Substitutions in a nanobody directed at the UPF0102 protein LBMAG06_06950

Target, LBMAG06_06950 from Actinomycetota (possibly a single domain): MTAHERAVVRMARARWAEDLVASTYQRDGYEIIARNWHCREGELDIVAVLQEARVKTIVVVEVRARASNYFGSALESVTPAKQKKLRSAAKKFLAKQSINYSAVRFDVASVMGVKIEIVRDAF

Starting nanobody: EVQLVESGGGLVQTGGSLRLSCTASGSTFSLRSQGWYRQVPGTQYELVAGIDSNGFILYEDSVKGRFTISRDNAKNTLYLQMNSLKPEDTGMYYCAGHPRSSLRTSWGQGTQVTVSS

Co-folded model of the target and the binder:
């Protein structure tokens, strides 16, 4: 397999991972309000909303596709530098919204093959 | 938005076979990918097999060599051929379509697969 072919497979797997995570959140009662939102500060893979009674939580989900033999946690894959970029991008995203909200939560979802590990409120 | 209806589930003994079908009531042109998911109640959904618009196929490791996903675009139907079934394959199987431009995944209502010893 050439390097080009490996890159194509990696990109397809990343898209599948993101689709799987978004579908899981949707089935768990979240409303997906953005995907692949970008600004100069960074990118947001998935932005979701969870409404629990009067509490509206904005949930930013970072999606990490991993090889099936990976054993580390989802949280370990998001560096402090990446966390800062995600917080900055989320702040810019929310500044452009006309949404009242009570909280912002950052989740990390690791996809290994077709299995998901979700760390809620990861940072 | 595409409506999806699954069929072909049932009760089967270990080692048996089932073929699941998922018929779309609308055009599947807008879908980036389609797949079969399964769930035991109270657990997370897992992708069993998926196929994208370019024909790239992904299987869960435990079903490789036993399950085959295929698509008949003329009939707007997605299939999952399930051979050498095991009790751990028991679950509710859902067909899903992932749109190119919509934030919302289309889900079927599910079809039960039960594999007994």

Both chains are numbered sequentially, without an antibody numbering scheme. All structures and outcomes described here were computed, and none was measured.

The site comprised a helical face of the target, running from Val8 to Arg27, an adjoining strand from Glu31 to Arg35, and the segment from Gly113 to Lys115. In the starting model, the binder's Ser33, Leu47, Phe56 and Leu58 surrounded target Trp16. Binder Arg32 formed a salt bridge with target Asp19, while Leu103 of CDR3 lay against the strand. Each mutant was made from, and compared with, the best design so far, termed the baseline.

(1) R32Q/S33F/G50S was disfavored by the calculation. No reliable pose was obtained, and the starting design remained the baseline. In CDR1, Gln32 removed the charge that had paired with target Asp19. Phe33 and, in CDR2, Ser50 added bulk beside target Trp16. Lost attraction or crowding could have been responsible, but the effects could not be separated.

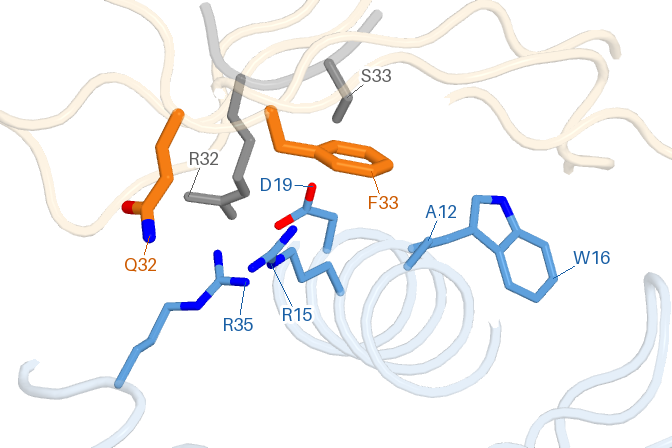
S33F and R32Q near target Ala12, Arg15, Trp16, Asp19 and Arg35, with old side chains in gray, new ones in orange and target residues in blue. Dashes in these pictures mark polar contacts in a single prediction; the description keeps to bonds found in a majority of the models.

(2) The calculation disfavored R32L/G50Q, which could not be placed with confidence. Leucine could not reproduce the salt bridge to target Asp19, and glutamine introduced a long side chain where glycine had only grazed target Trp16. Either might have sufficed.

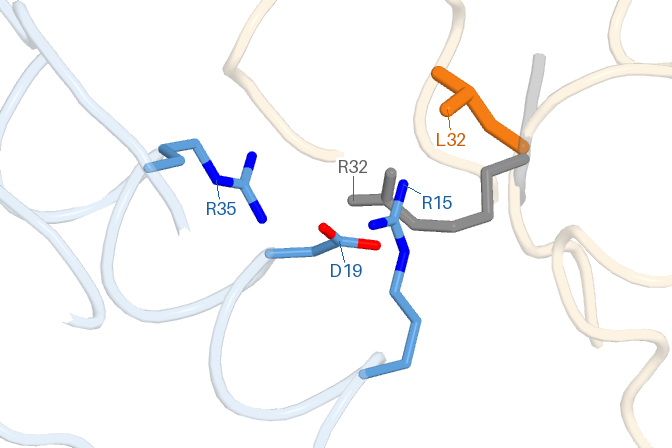
R32L beside target Arg15, Asp19 and Arg35.

(3) L58D was neither favored nor disfavored, and was not retained. In CDR2, Leu58 had rested on target Trp16 and Val114, whereas aspartate formed a salt bridge with target Arg13. Elsewhere, framework Tyr45 lost its hydrogen bond to target Arg27. The new charge pair apparently just offset these losses.

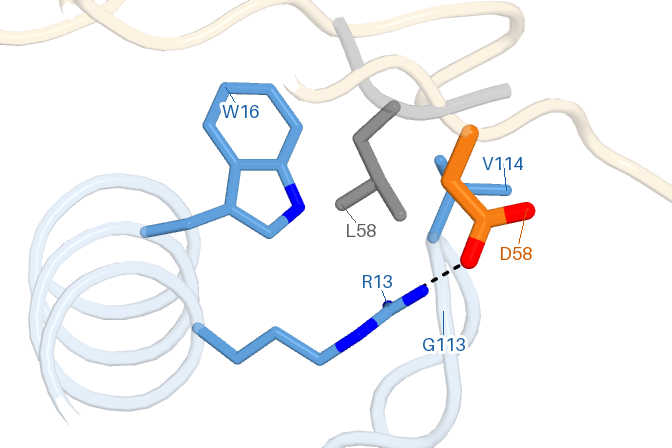
L58D with target Arg13, Trp16, Gly113 and Val114.

(4) L103M was disfavored. Leu103 had covered the target strand from Ile32 to Arg35, but the methionine mutant had no dependable pose. Both residues are hydrophobic, so the longer, unbranched and more flexible methionine may have fitted this surface less well.

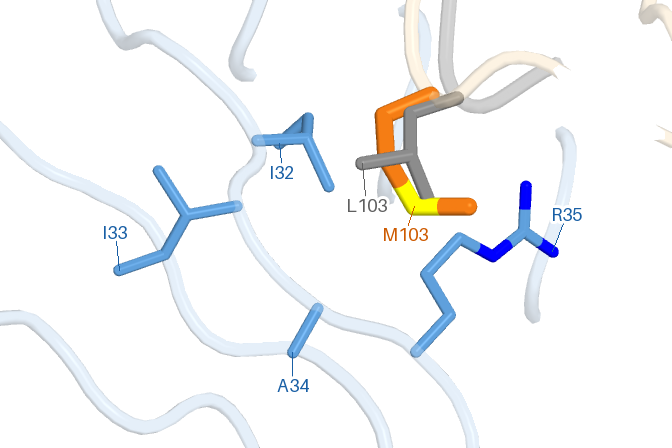
L103M against target Ile32, Ile33, Ala34 and Arg35.

(5) For F56I/L58E/H98K, the calculation disfavored the mutant and left its placement uncertain. Phe56 had contacted target Val9, Ala12 and Trp16, and Leu58 had contacted Trp16 and Val114. His98, in CDR3, had lain against target Asp19 and hydrogen-bonded to Ser23. With all these contacts altered together, no single substitution could be blamed.

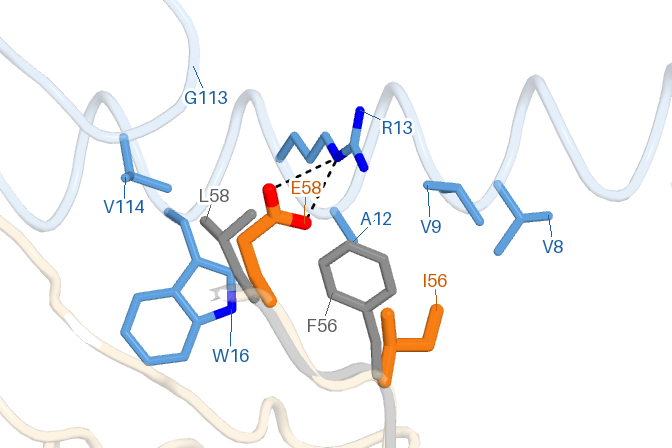
L58E and F56I among target Val8, Val9, Ala12, Arg13, Trp16, Gly113 and Val114.

(6) R32D was disfavored by the calculation, with no convincing pose. Although binder Arg32 had sat near the like charge of target Arg35, reversing its charge did not help. Aspartate would face target Asp19, presumably turning a salt bridge into repulsion.

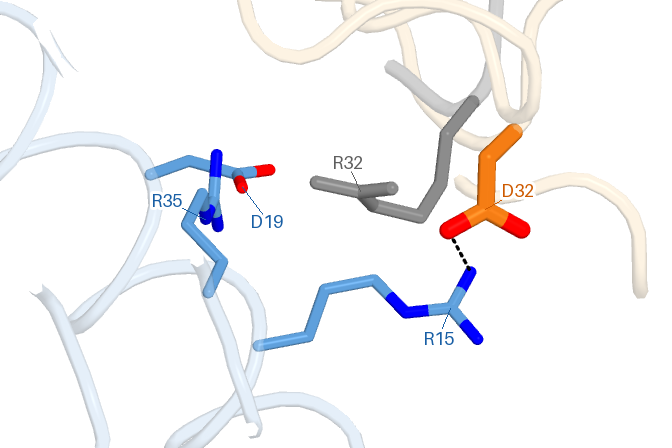
R32D near target Arg15, Asp19 and Arg35.

(7) The calculation disfavored Q34G/G50R and found no trustworthy pose. Binder Gln34 and Gly50 had both made only marginal contact with target Trp16. Arginine may have been too large for position 50, or glycine at 34 may have loosened the binder's own structure.

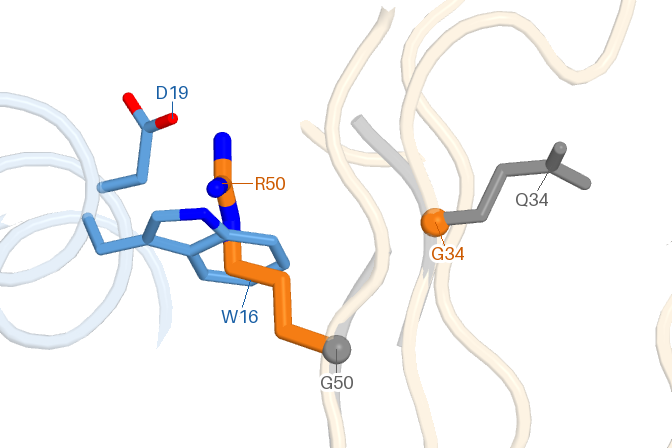
G50R and Q34G, laid onto the earlier design's pose, with target Trp16 and Asp19.

(8) R32Y was disfavored, and its pose was unresolved. Tyrosine offers bulk and a hydrogen-bonding group but no positive charge. Together with the aspartate mutant, this suggested that the salt bridge to target Asp19 mattered more than simply filling the space.

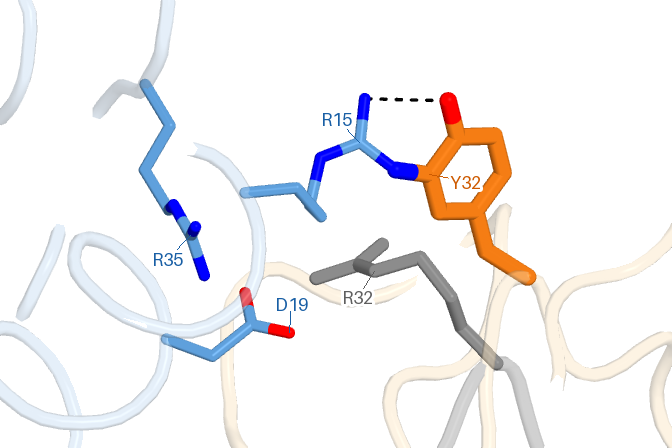
R32Y alongside target Arg15, Asp19 and Arg35.

(9) L103I was favored by the calculation and became the baseline. Isoleucine covered the same target residues as leucine, Ile32 to Arg35. The neighboring binder Arg104, however, gained a salt bridge with target Glu31 and a hydrogen bond to the backbone of target Ile32. Being β-branched, isoleucine prefers an extended backbone, which may have aligned CDR3 with the strand.

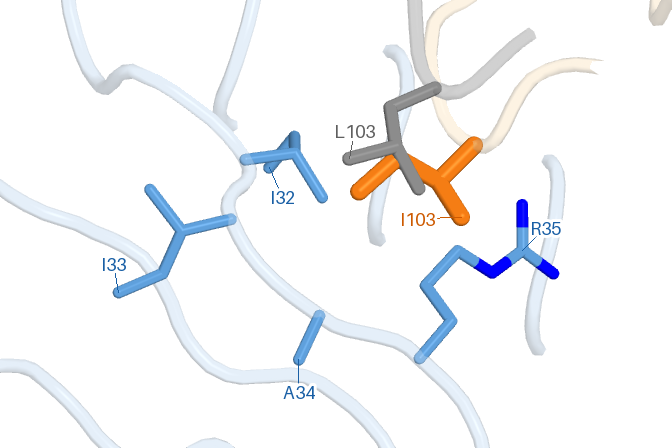
L103I on target Ile32, Ile33, Ala34 and Arg35.

(10) R32G/I51L/I103S was strongly disfavored, and no credible pose emerged. Glycine removed binder Arg32's salt bridge with target Asp19 and its packing against Arg15, while the small, polar serine gave up hydrophobic coverage of the strand. Ile51 of CDR2 had scarcely reached target Trp16, so the other two substitutions were the likelier causes.

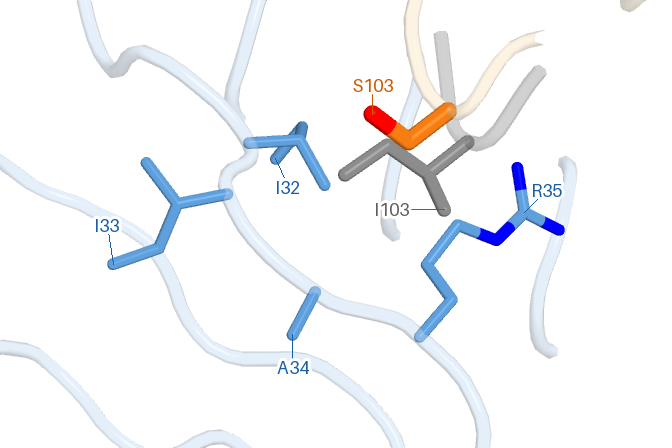
I103S opposite target Ile32, Ile33, Ala34 and Arg35.

(11) The calculation strongly disfavored R32K/L58N/I103L, leaving the pose in doubt. Lysine kept the charge facing target Asp19 but lacked arginine's broad guanidinium group. Asparagine replaced a hydrophobic contact with target Trp16, and Leu103 undid the earlier gain. The mutant therefore did not show whether lysine alone could serve at position 32.

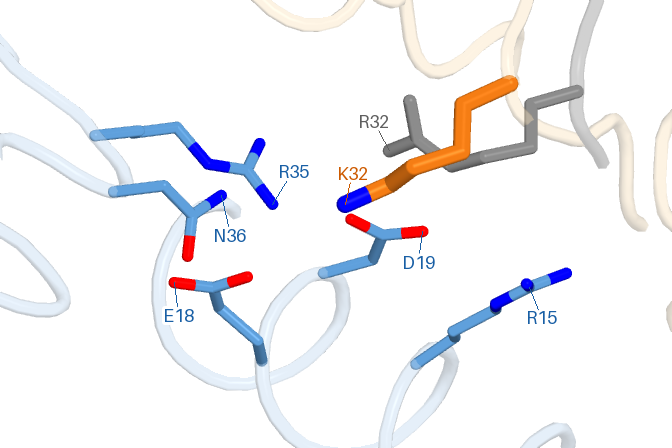
R32K with target Arg15, Glu18, Asp19, Arg35 and Asn36.

(12) S53E/L58E was favored and was carried forward. Leu58 had rested on target Trp16; Glu58 kept that contact, added packing against Arg13 and Gly113, and formed a salt bridge with Arg13. Its extra length over aspartate probably allowed both roles. In CDR2, Ser53 had made no stable contact, and Glu53 only brushed target Arg15. Framework Asp61 gained a salt bridge with target Lys115, while Phe56 left Trp16. Glu58 made the more evident contribution, although it was not tested alone.

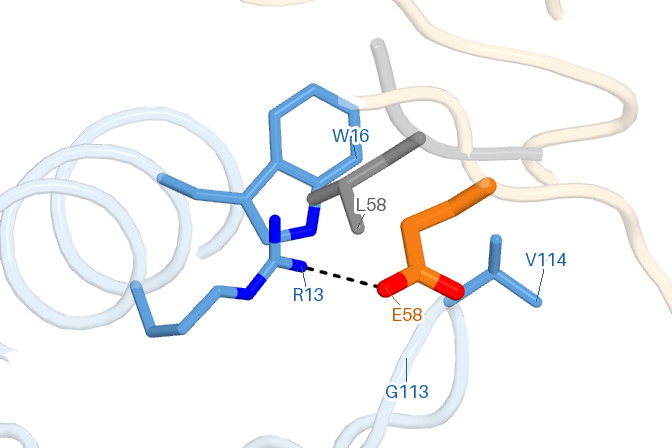
L58E beside target Arg13, Trp16, Gly113 and Val114.

(13) The calculation favored N54V, which became the next baseline. Asn54 of CDR2 had hardly touched target Ala12, whereas valine packed against it, as suits a small nonpolar patch. The whole loop appeared to settle: binder Glu53 also reached Ala12, and binder Asp52 gained contact with target Trp16 and a salt bridge with Arg13.

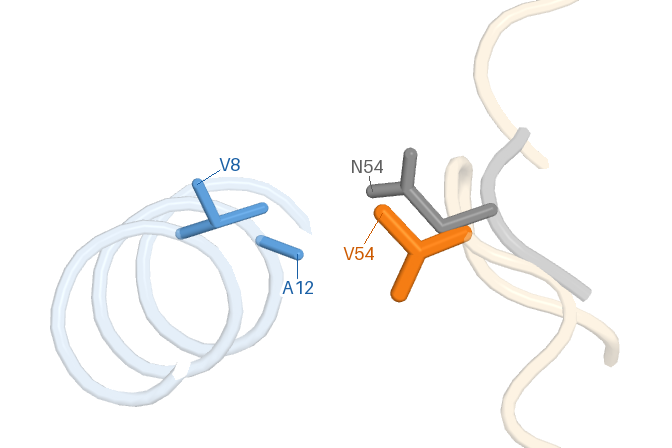
N54V near target Val8 and Ala12.

(14) S33T/F56I/H98K was favored by the calculation and adopted. Thr33 preserved serine's contact with target Trp16 and hydrogen bond to Asp19, and added packing against Asp19. Ile56 lay against target Arg13, as Phe56 had. Lys98 stayed on Asp19, but lost histidine's hydrogen bonds to Ser23 and the Asp19 backbone and approached the like charge of target Arg35. Binder Ile103 gained a backbone hydrogen bond to Arg35, while Glu53 and Glu58 lost packing against target Arg15 and Arg13, respectively. These mixed changes did not clearly explain the gain. F56I, L58E and H98K, disfavored together in mutant 5, were now all present, suggesting that their effect depended on the surrounding sequence.

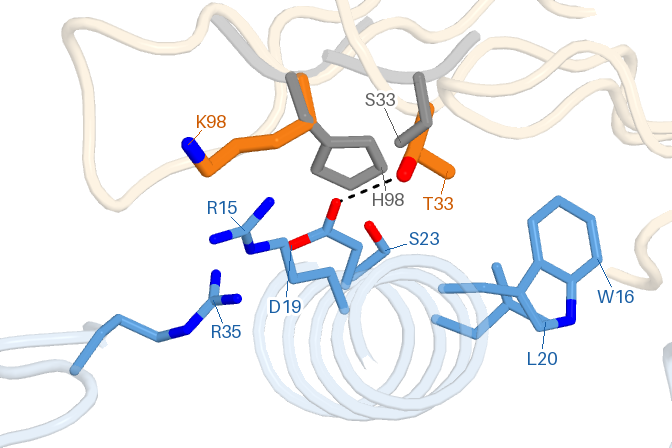
S33T and H98K with target Arg15, Trp16, Asp19, Leu20, Ser23 and Arg35.

(15) E53R was strongly disfavored and was discarded, having no reliable pose. In the baseline, Glu53 lay against target Ala12 and formed a salt bridge with Arg15. Arginine removed that pairing and probably introduced repulsion from an already basic helix.

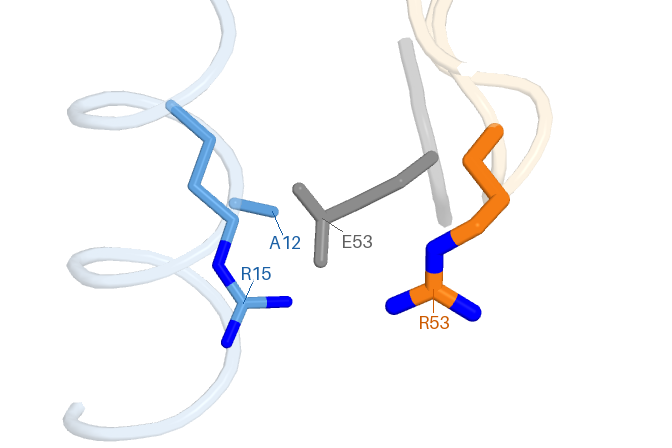
E53R facing target Ala12 and Arg15.

(16) The calculation strongly disfavored G50D and could not position it confidently. Gly50 had only grazed target Trp16, so aspartate probably crowded the ring or buried an unpaired charge. Serine, glutamine and arginine here had also been disfavored, although always alongside other substitutions.

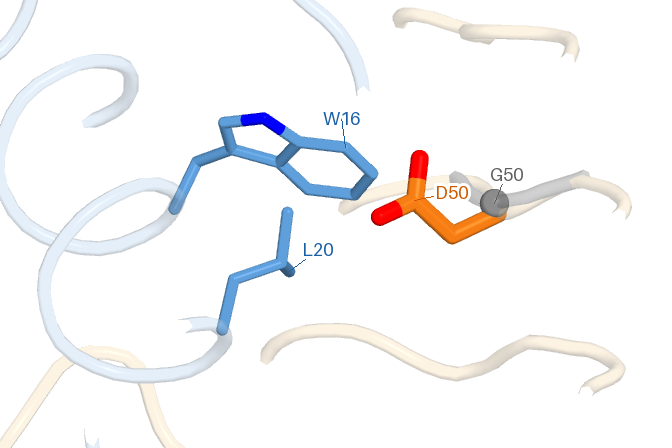
G50D, laid onto the earlier design's pose, with target Trp16 and Leu20.

The best design was mutant 14, carrying S33T/S53E/N54V/F56I/L58E/H98K/L103I. It was strongly favored over the starting nanobody, and its interface was predicted with confidence.

Final sequence: EVQLVESGGGLVQTGGSLRLSCTASGSTFSLRTQGWYRQVPGTQYELVAGIDEVGIIEYEDSVKGRFTISRDNAKNTLYLQMNSLKPEDTGMYYCAGKPRSSIRTSWGQGTQVTVSS

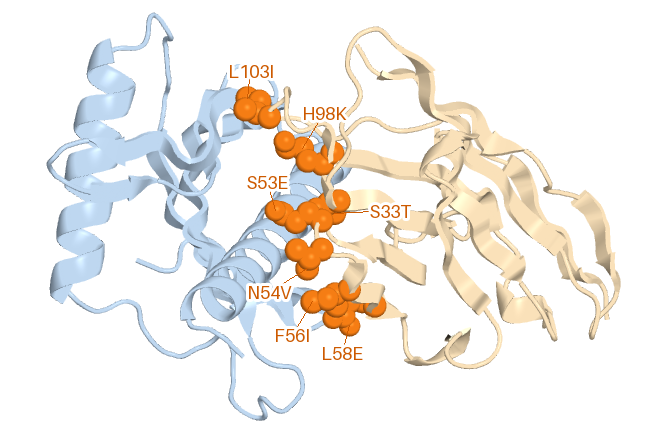
The final complex, with the target in pale blue, the binder in pale orange and side chains differing from the start as orange spheres.

Overall, the predictions favored a binder that matched the target's charges while enclosing Trp16. In CDR2, they favored acidic residues: Asp52 and Glu58 for target Arg13, and Glu53 for Arg15, with a small hydrophobic Val54 on Ala12. In CDR1, they favored Arg32 opposite target Asp19, supported by a small hydroxyl-bearing residue at 33. In CDR3, a β-branched, hydrophobic Ile103 best suited the target strand, with Arg104 reaching Glu31. Thr33, Ile56 and Lys98 were favored only as a group.

Other modelled contacts were never varied. Binder Leu47 covered target Trp16, Leu20 and Val114, Asp61 paired with Lys115, and Tyr45, Thr105 and Trp107 held the helix around Ser23, Gln26 and Arg27. The predictions argued against replacing binder Arg32, adding a side chain at Gly50, placing a positive charge at 53, or substituting methionine, and probably a small polar residue, at 103.